The target was an HPt domain-containing protein: MNELKYDIKKIVEFLGGGIDETIIASLIGIFVSSVNDEFPAFAEAVAADDRSAIHKIGHKLKGSSANLGFEYFRKLCEDLEQHARNDLDFDYKAAFEQLGTEKQSIEEWFDSVKADYGL

Starting antibody Fv (heavy chain H: and light chain L:, each numbered sequentially): VH: QVQLQQSGAELVKPGASVKLSCTPSGFSLRYLLIQWVKQRPEQGLEWIGRILSASDYKKYDPKFQGKATITADTSSNTAYLQLSSLTSEDTAVYYCASGNAFDGRFIAFAYWGQGTTVTVSS VL: DIEMTQSPSSLGVSVGEKVTMSCKSSQNLFNSGNGINFLAWYQQKPGQSPKLLIYWASNRYSGVPDRFTGTGSGTDFTLTISSVKAEDLAVYYCQQSVDVPFTFGAGTKLELK

In silico complex, binder last:
Amino acid sequence: MNELKYDIKKIVEFLGGGIDETIIASLIGIFVSSVNDEFPAFAEAVAADDRSAIHKIGHKLKGSSANLGFEYFRKLCEDLEQHARNDLDFDYKAAFEQLGTEKQSIEEWFDSVKADYGL
Amino acid sequence: QVQLQQSGAELVKPGASVKLSCTPSGFSLRYLLIQWVKQRPEQGLEWIGRILSASDYKKYDPKFQGKATITADTSSNTAYLQLSSLTSEDTAVYYCASGNAFDGRFIAFAYWGQGTTVTVSS
Amino acid sequence: DIEMTQSPSSLGVSVGEKVTMSCKSSQNLFNSGNGINFLAWYQQKPGQSPKLLIYWASNRYSGVPDRFTGTGSGTDFTLTISSVKAEDLAVYYCQQSVDVPFTFGAGTKLELK
């Protein structure tokens, strides 16, 4: 890694409201924990081709990631959600694999910066 | 979606303290940035402060420093507002409010408790 | 602190009428970096808690009827109700979320004639 993929200072600008970098770092930690909690059910839904569950979980994680500026994660969730909502043929397994890769990228980035905020 | 249940009305004497509670139902407090708001009779809304229970983060309006103490207890899933040294100016309805940390509107106050009326009378 | 000034303080209307109310801030609520105005509108009916209507100046919160429209930028903001219904009788508050302490306007009370 030579450049950081994400930037807490940019996230702070997006959210406003007198929220500082320490709050955003805490919220990212909560986001990562929430994604980890949801991912087993999401993986099971994809494996079972459960379009209702894919839609529901995708929608939830789309909303969460948008607030923190994780745009690629958000778009992958949106793709899964909207195809499942419309009951469309789509390579759900490939999209979910990419979502897993992006999840890990966010975690690795956050691990690299979280000590600066006492996490 | 998220319902914030607040404790019941309080009738208290000047100089006493009171501790108000706010409990989200069906959702974990750790995902909420809890805000406290005061509304005096026939007056507008005043922001008191906020807490994020997942961290050590608290913030108060300076004019409520020493008057208000905001805490949270994750084991009981409850946030608290303590008001000390009560005077007639503390007679108000006190709301807890929040946006979900995972909802794009978490700075806006999307969820409001029903309010707790505190009446300070001699 | 950022002062929020609402006008008028009260407004008498008939059902079906178009209503406009103003909110002005003492400081700029617009962030040029992301294009967001950090202003919200709330509705409070008698005996009830406030309810979020509009966030980021112009975004309707989930379940809010499209007759409610927020407009404006910077320091001058407007809430418009295109055709008032009886259930819209309330006090309307604007609130800035640029910086703490968050501050609210004094409210505009909407009454039937």
């Amino acid at each position: 890694m030579n450049e950081l993929k994400y930037d807490i200072k940019k996230i702070v600008e997006f959210l406003g409201g007198g929220i500082d970098e320490t709050i955003i770092a805490s919220l990212i930690g909560i986001f990562v924990s929430s994604v980890n909690d949801e991912f087993p059910a999401f993986a099971e839904a994809v494996a079972a081709d459960d379009r209702s569950a894919i839609h529901k979980i995708g929608h939830k994680l789309k909303g969460s990631s948008a607030n923190l500026g994780f745009e690629y994660f958000r778009k992958l969730c949106e793709d899964l959600e909207q195809h499942a909502r419309n009951d469309l043929d789509f390579d759900y397994k490939a999209a979910f694999e990419q979502l897993g890769t992006e999840k890990q990228s966010i975690e690795e980035w956050f691990d690299s910066v979280k000590a600066d905020y006492g996490l | 979606q998220v319902q914030l249940q607040q404790s019941g009305a309080e009738l208290v004497k000047p100089g006493a303290s009171v501790k108000l509670s706010c409990t989200p139902s069906g959702f974990s407090l750790r995902y909420l940035l809890i805000q406290w708001v005061k509304q005096r009779p026939e007056q507008g809304l005043e922001w008191i402060g906020r807490i994020l229970s997942a961290s050590d983060y608290k913030k108060y309006d300076p004019k409520f420093q020493g008057k208000a103490t905001i805490t949270a207890d994750t084991s009981s899933n409850t946030a608290y507002l303590q008001l000390s040294s009560l005077t007639s100016e503390d007679t108000a309805v006190y709301y807890c409010a929040s946006g979900n940390a995972f909802d794009g509107r978490f700075i806006a106050f999307a969820y409001w408790g029903q309010g707790t009326t505190v009446t300070v009378s001699s | 602190d950022i002062e929020m000034t609402q006008s008028p303080s009260s407004l008498g209307v008939s059902v079906g009428e178009k209503v406009t109310m103003s909110c002005k801030s003492s400081q700029n609520l617009f962030n040029s970096g992301n294009g967001i105005n950090f202003l919200a509108w709330y509705q409070q009916k008698p005996g009830q808690s406030p309810k979020l209507l509009i966030y980021w100046a112009s975004n309707r919160y989930s379940g809010v009827p499209d007759r409610f429209t927020g407009t404006g930028s910077g320091t001058d903001f407007t809430l418009t109700i295109s055709s008032v219904k009886a259930e819209d009788l309330a006090v309307y508050y604007c609130q800035q979320s640029v910086d703490v302490p968050f501050t609210f306007g004094a409210g505009t009370k909407l009454e039937l004639k």

Every structure and binding outcome described here was computed, not measured.

Step 1 made the replacements H:A101E/H:F106G/L:D99Y. H:F106 had rested against target L15, I19 and L27, while H:A101 had only grazed target L27 and N67, and L:D99 target G18. When these were introduced, the predicted verdict for binding was impairment, so the starting design remained the reference, the best design so far. Neither the glutamate nor the tyrosine held a steady contact, and the glycine just brushed target L15. Removing a ring from a hydrophobic patch was a plausible cost, although the replacements were not separated.

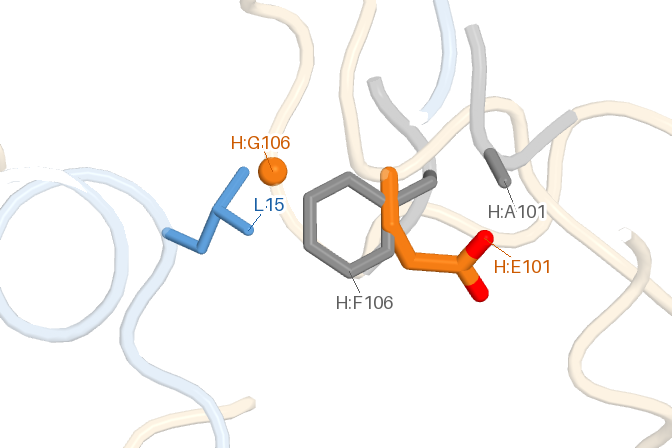
H:F106G and H:A101E near target L15, with the old binder overlaid on the new pose, old side chains in gray, new ones in orange and the target in blue. These views use one predicted model apiece and draw its polar contacts as dashes; a bond that most other predictions lack is treated as absent in the text.

Step 2 tried H:F106K alone, replacing the same ring that lay against target L15, I19 and L27. With this variant, predicted affinity decreased relative to the reference. The model could not place the binder reliably. Lysine has a long aliphatic stem, but its charged tip is costly to bury, so this patch probably needed a fully nonpolar partner.

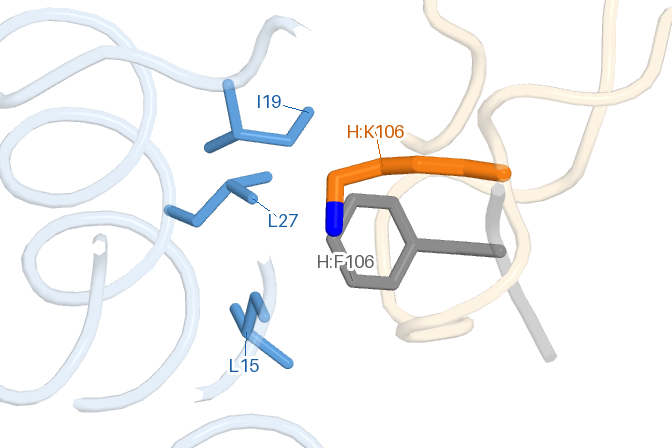
H:F106K with target L15, I19 and L27.

Step 3, H:R50N, replaced an arginine that hydrogen-bonded to the backbone of target G18. For this variant, computed affinity fell relative to the reference. The asparagine made no lasting contact. It can also donate hydrogen bonds, but was probably too short to reach the target loop.

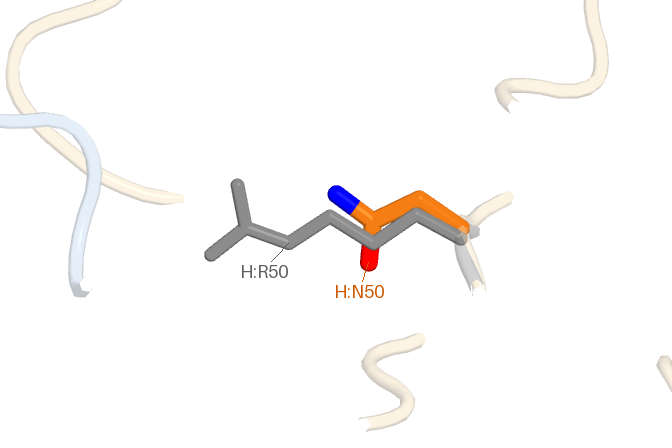
H:R50N, with the old binder overlaid on the new pose and no target residue near enough to draw.

Step 4, H:G104S, changed a CDR-H3 residue whose backbone hydrogen-bonded to target N67. For this binder, the replacement was predicted to be roughly binding-neutral, and it was not kept. Serine preserved the bond, as one might expect of a main-chain interaction, and offered nothing new. Elsewhere, H:L52 lost its contact with target L27.

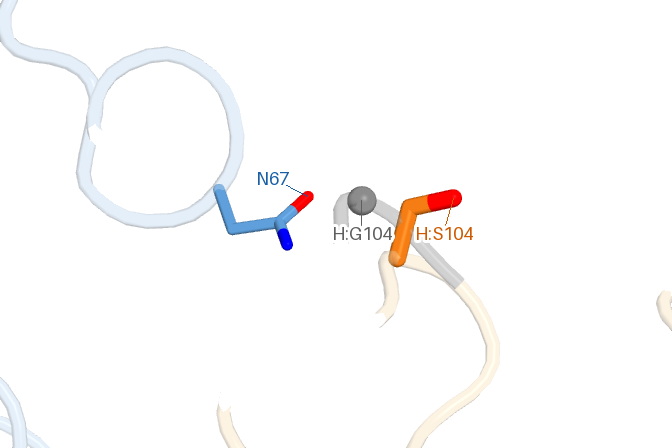
H:G104S with target N67.

Step 5 combined H:Y31K/H:Y57W/L:N31G. The two tyrosines had leaned on target I30 and I23 respectively, and L:N31 had hydrogen-bonded to the backbone of target E13. Grafting these onto the reference greatly loosened its modelled grip. No dependable pose emerged. A charge beside a hydrophobic residue, a bulkier ring or a lost hydrogen bond could each have contributed.

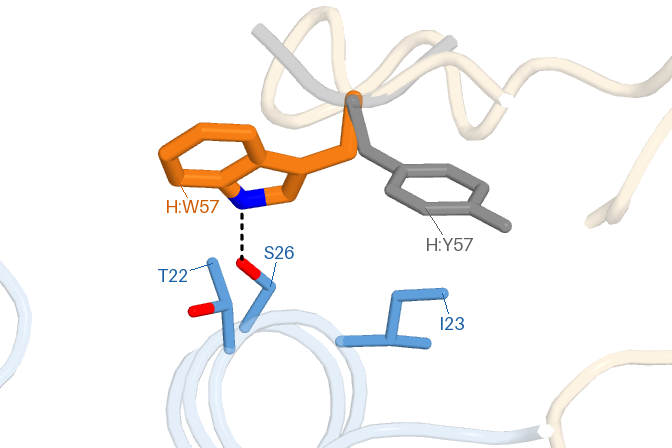
H:Y57W with target T22, I23 and S26.

Step 6 considered H:F102K/H:D103T/L:F38L. H:F102 had touched target I30, S34 and S64, with backbone hydrogen bonds to S64 and N67. The H:D103 backbone had also bonded to N67, and L:F38 had covered target L15 and G16. The combination worsened predicted binding and left the pose uncertain. Two interface rings had gone at once, which probably removed useful packing surface.

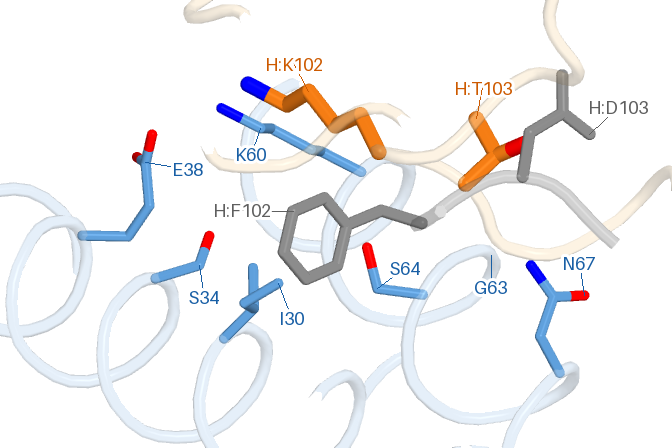
H:F102K and H:D103T overlaid on the earlier pose, with target residues including I30, S34, S64 and N67.

Step 7, H:L52S, replaced a CDR-H2 leucine that sat against target L27. When serine was introduced, the computed verdict was impairment. The binding geometry was unresolved, but a small polar side chain seemed a poor substitute for leucine on the hydrophobic face of a helix.

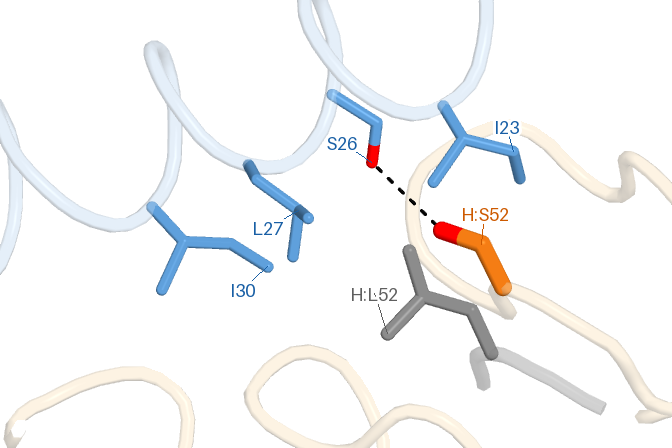
H:L52S with target I23, S26, L27 and I30.

Step 8 made H:L52A/H:F102E/H:D103G. H:L52 had contacted target L27, H:F102 had met target I30, S34, S64 and N67, and H:D103 had bonded to N67 through its backbone. With this variant, predicted affinity decreased sharply relative to the reference. No trustworthy pose was found. Less hydrophobic bulk, a carboxylate in place of a ring and a more flexible loop were all possible causes.

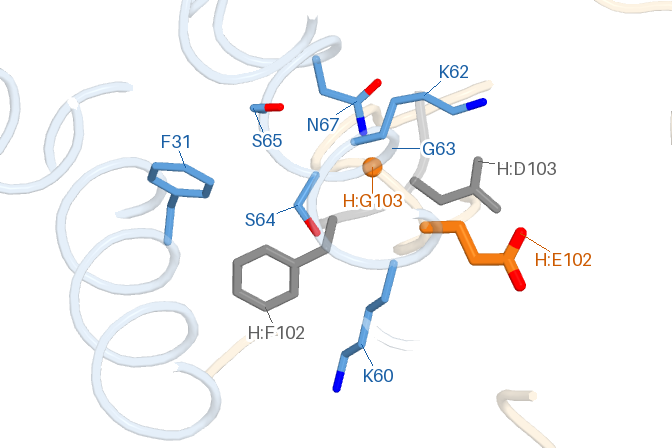
H:F102E and H:D103G overlaid on the earlier pose, with target residues including F31, G63, S64 and N67.

Step 9 combined H:G104P/H:I107L/L:G33K. H:G104 had made its backbone bond to target N67, H:I107 had touched target I19, and L:G33 had no regular partner. For this variant, predicted affinity rose, and it became the reference. H:P104 nestled against target L15, I24 and N67, H:L107 lay on target G17 and G18, and L:K33 formed a salt bridge with target E13. Elsewhere, H:Y57 gained contacts with target D20 and T22, and H:R105 with L15, while H:F102 stopped packing against target S64 and H:F106 against I19. Both the charge pair and a loop stiffened by proline may have helped, but neither was isolated.

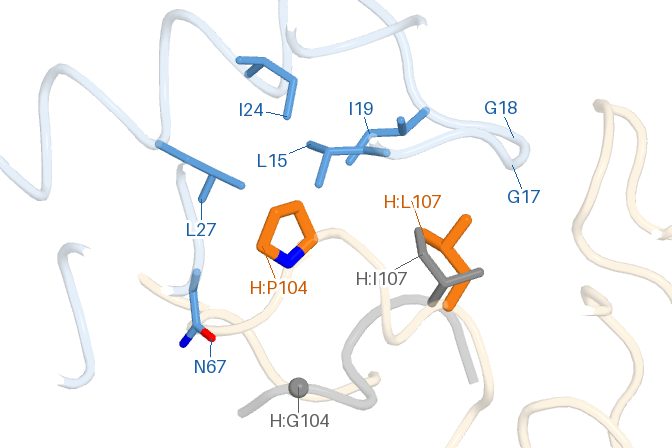
H:G104P and H:I107L with target residues including L15, G17, G18, I24 and N67, the old binder overlaid on the new pose.

Step 10 tried H:F102H/H:L107K/L:F38N. In the new reference, the H:F102 backbone bonded to target N67, H:L107 touched target G17 and G18, and L:F38 touched G16 and G17. For this binder, the set was predicted to hinder binding severely. The variant could not be positioned with confidence. Glycines leave their backbone open to close packing, and polar replacements probably covered that stretch less well, though the histidine may also have mattered.

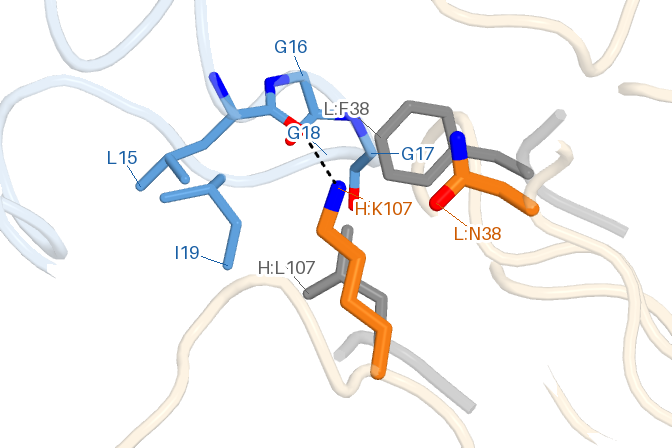
H:L107K and L:F38N with target L15 through I19.

Step 11 made H:R50G/L:K33P/L:F38Q. The old residues had supplied, respectively, the hydrogen bond to target G18, the salt bridge to target E13 and the packing against target G16 and G17. Grafting these replacements onto the reference loosened its predicted grip by a large margin. The pose was again unreliable, plausibly because several supports for one target segment had been removed together.

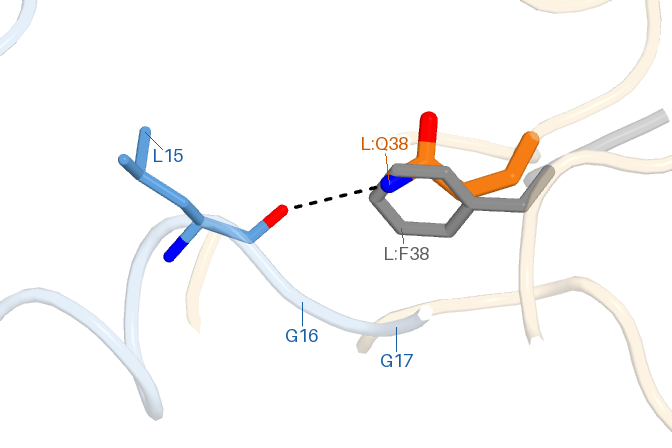
L:F38Q with target L15, G16 and G17.

Step 12 considered H:A101I, at a CDR-H3 alanine with no consistent target contact. It improved predicted binding and was carried into the reference. The isoleucine reached target L27 and I30, and its backbone bonded to target N67. Neighbouring H:F102 gave up its own bond to N67 but gained packing against target F31 and S64, among other shifts. The larger hydrophobic side chain probably filled a gap beside the helix, which the glutamate of step 1 had not engaged.

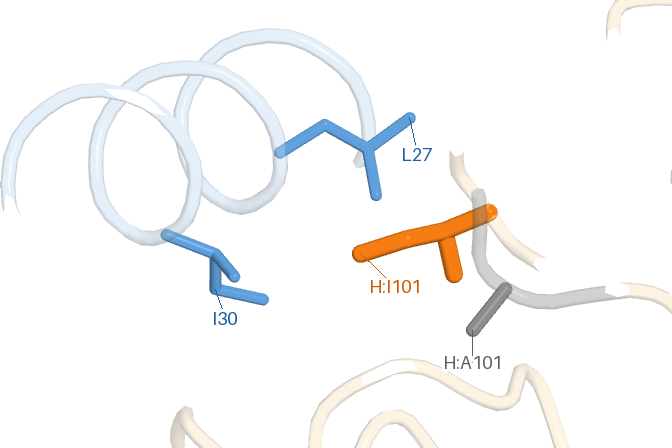
H:A101I with target L27 and I30.

Step 13 combined H:F102G/H:P104N/L:S97N. H:F102 had pressed against target I30, F31 and S64, H:P104 now only skimmed target N67, and L:S97 shared a main-chain hydrogen bond with target G18. When these were introduced, the modelled verdict was impairment. Both asparagines kept their predecessors' contacts. H:G102 made only a backbone bond to target N67, while H:I101 lost that bond, and H:L33 and H:L52 lost contact with target I23 and I30 respectively. The missing ring was a likely cause, though not an isolated one.

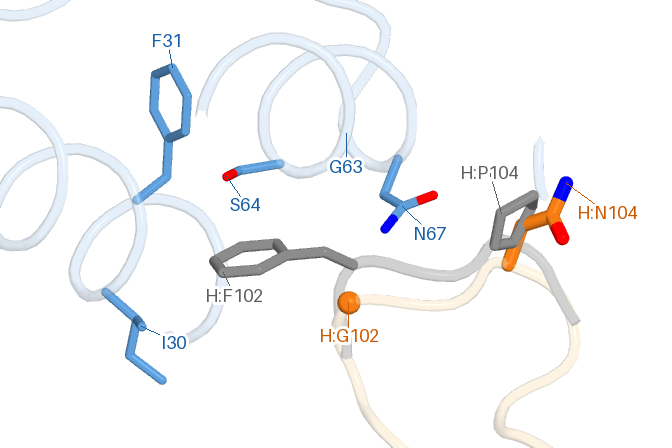
H:F102G and H:P104N with target I30, F31, G63, S64 and N67.

Step 14 made H:R30Y/H:Y57M/H:F102L. H:R30 had lightly touched target I30 and D37, H:Y57 had covered target T22 and I23, and H:F102 had met target I30, F31 and S64. With this variant, computed affinity decreased relative to the reference. H:Y30 settled on target I30 and H:M57 added target S26, but H:L102 reached only target S34 and S64. With gains and losses elsewhere too, the contacts gave no clear explanation, although leucine may have been an incomplete substitute for phenylalanine.

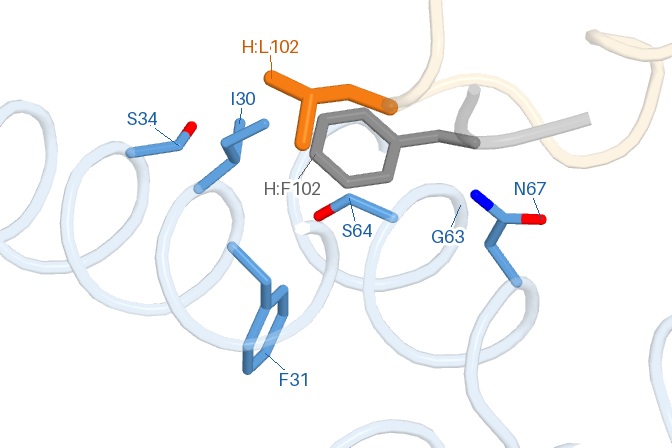
H:F102L with target residues including I30, F31, S34 and S64.

Step 15 tried H:A54L/H:I101V/H:L107G. H:A54 had touched target I30, H:I101 had engaged target L27, I30 and N67, and H:L107 had spanned target G17 to I19. For this variant, predicted affinity fell steeply. H:L54 added target S26, but neither H:V101 nor H:G107 kept a steady contact, and H:F102 came away from target F31 and S64. Shrinking two CDR-H3 side chains probably hollowed out the interface, and new bonds from H:R50 and H:Y57 to target D20 evidently did not compensate.

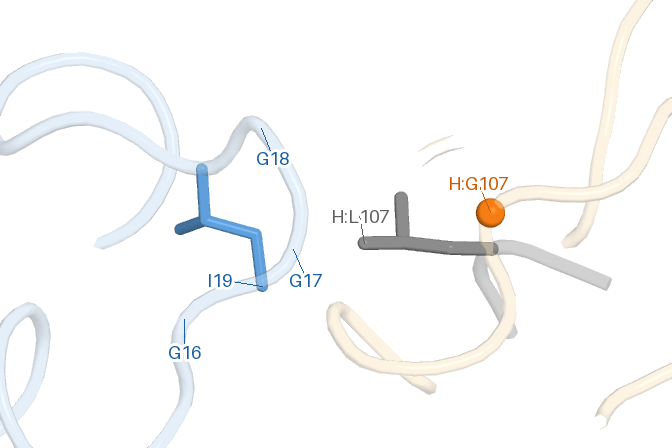
H:L107G with target G16 through I19.

Step 16 combined L:N31Y/L:S97D/L:V98R. L:N31 had only marginal contact with target E13, G16 and G17, while the other two made main-chain hydrogen bonds to target G18. Grafting these onto the reference improved its predicted grip, and all three were kept. L:Y31 hydrogen-bonded to the backbone of target E13 and lay across E13, L15 and G16. L:D97 and L:R98 retained the bonds to G18 despite their very different side chains, and the H:D103 backbone regained its bond to target N67. The tyrosine's broader reach offered the simplest explanation, but it was not tested alone.

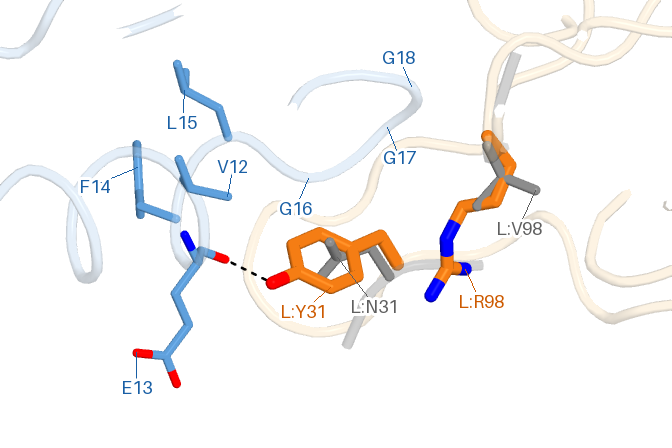
L:N31Y and L:V98R with target V12 through G18.

Step 17 considered H:R30K, at an arginine that now hydrogen-bonded to target S33 and formed a salt bridge with target D37. It left predicted binding about where it was, and the reference kept its arginine. Lysine preserved the salt bridge but not the hydrogen bond, suggesting that the bond to S33 contributed little.

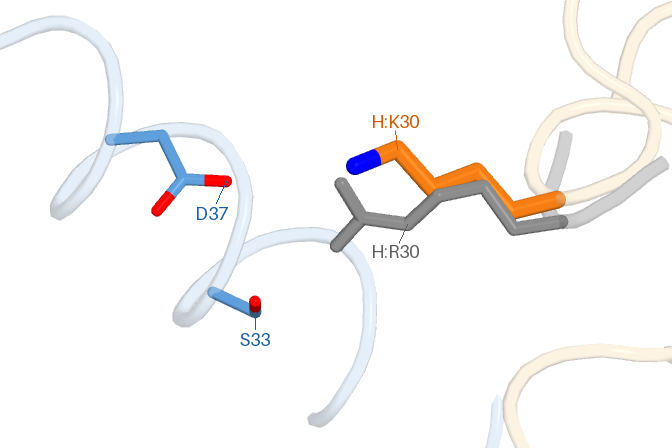
H:R30K with target S33 and D37.

The best design overall carried H:A101I/H:G104P/H:I107L/L:N31Y/L:G33K/L:S97D/L:V98R, from steps 9, 12 and 16. It was predicted to bind far better than the starting design, with a confidently modelled interface.

Its sequence was: VH: QVQLQQSGAELVKPGASVKLSCTPSGFSLRYLLIQWVKQRPEQGLEWIGRILSASDYKKYDPKFQGKATITADTSSNTAYLQLSSLTSEDTAVYYCASGNIFDPRFLAFAYWGQGTTVTVSS VL: DIEMTQSPSSLGVSVGEKVTMSCKSSQNLFYSKNGINFLAWYQQKPGQSPKLLIYWASNRYSGVPDRFTGTGSGTDFTLTISSVKAEDLAVYYCQQDRDVPFTFGAGTKLELK

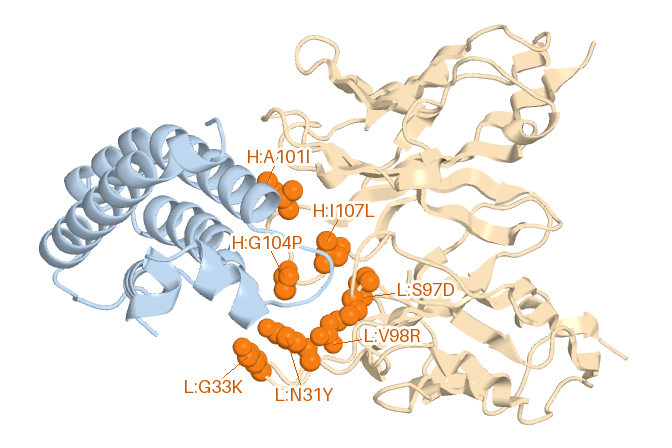
The whole final complex, with the target in pale blue, the binder in pale orange and side chains that differ from the start as orange spheres.

The predictions favored a binder that covered the target's hydrophobic helix face at I23, L27, I30 and F31. This called for substantial aliphatic side chains at H:52 and H:101 and a nonpolar ring at H:106, each supported by a single replacement. Phenylalanine at H:102 and tyrosines at H:31 and H:57 extended that cover, though their evidence came only from combinations. Beside them, the H:D103 backbone and a proline at H:104 met target N67.

Along target E13 to I19, the predictions favored close packing and hydrogen bonds to exposed backbone. A long donor, arginine, at H:50 had the most direct support. The preferred combinations also placed aromatic rings at L:31 and L:38 and leucine at H:107, while L:97 and L:98 held target G18 through their main chains. Around the rim, the favored design paired positive side chains with target acids: L:K33 with E13, H:K59 with D20, and arginine or lysine at H:30 with D37.

The predictions disfavored putting charged or small polar residues into the hydrophobic core, shortening H:R50, and combinations that stripped away interface rings or cut packing side chains down to glycine.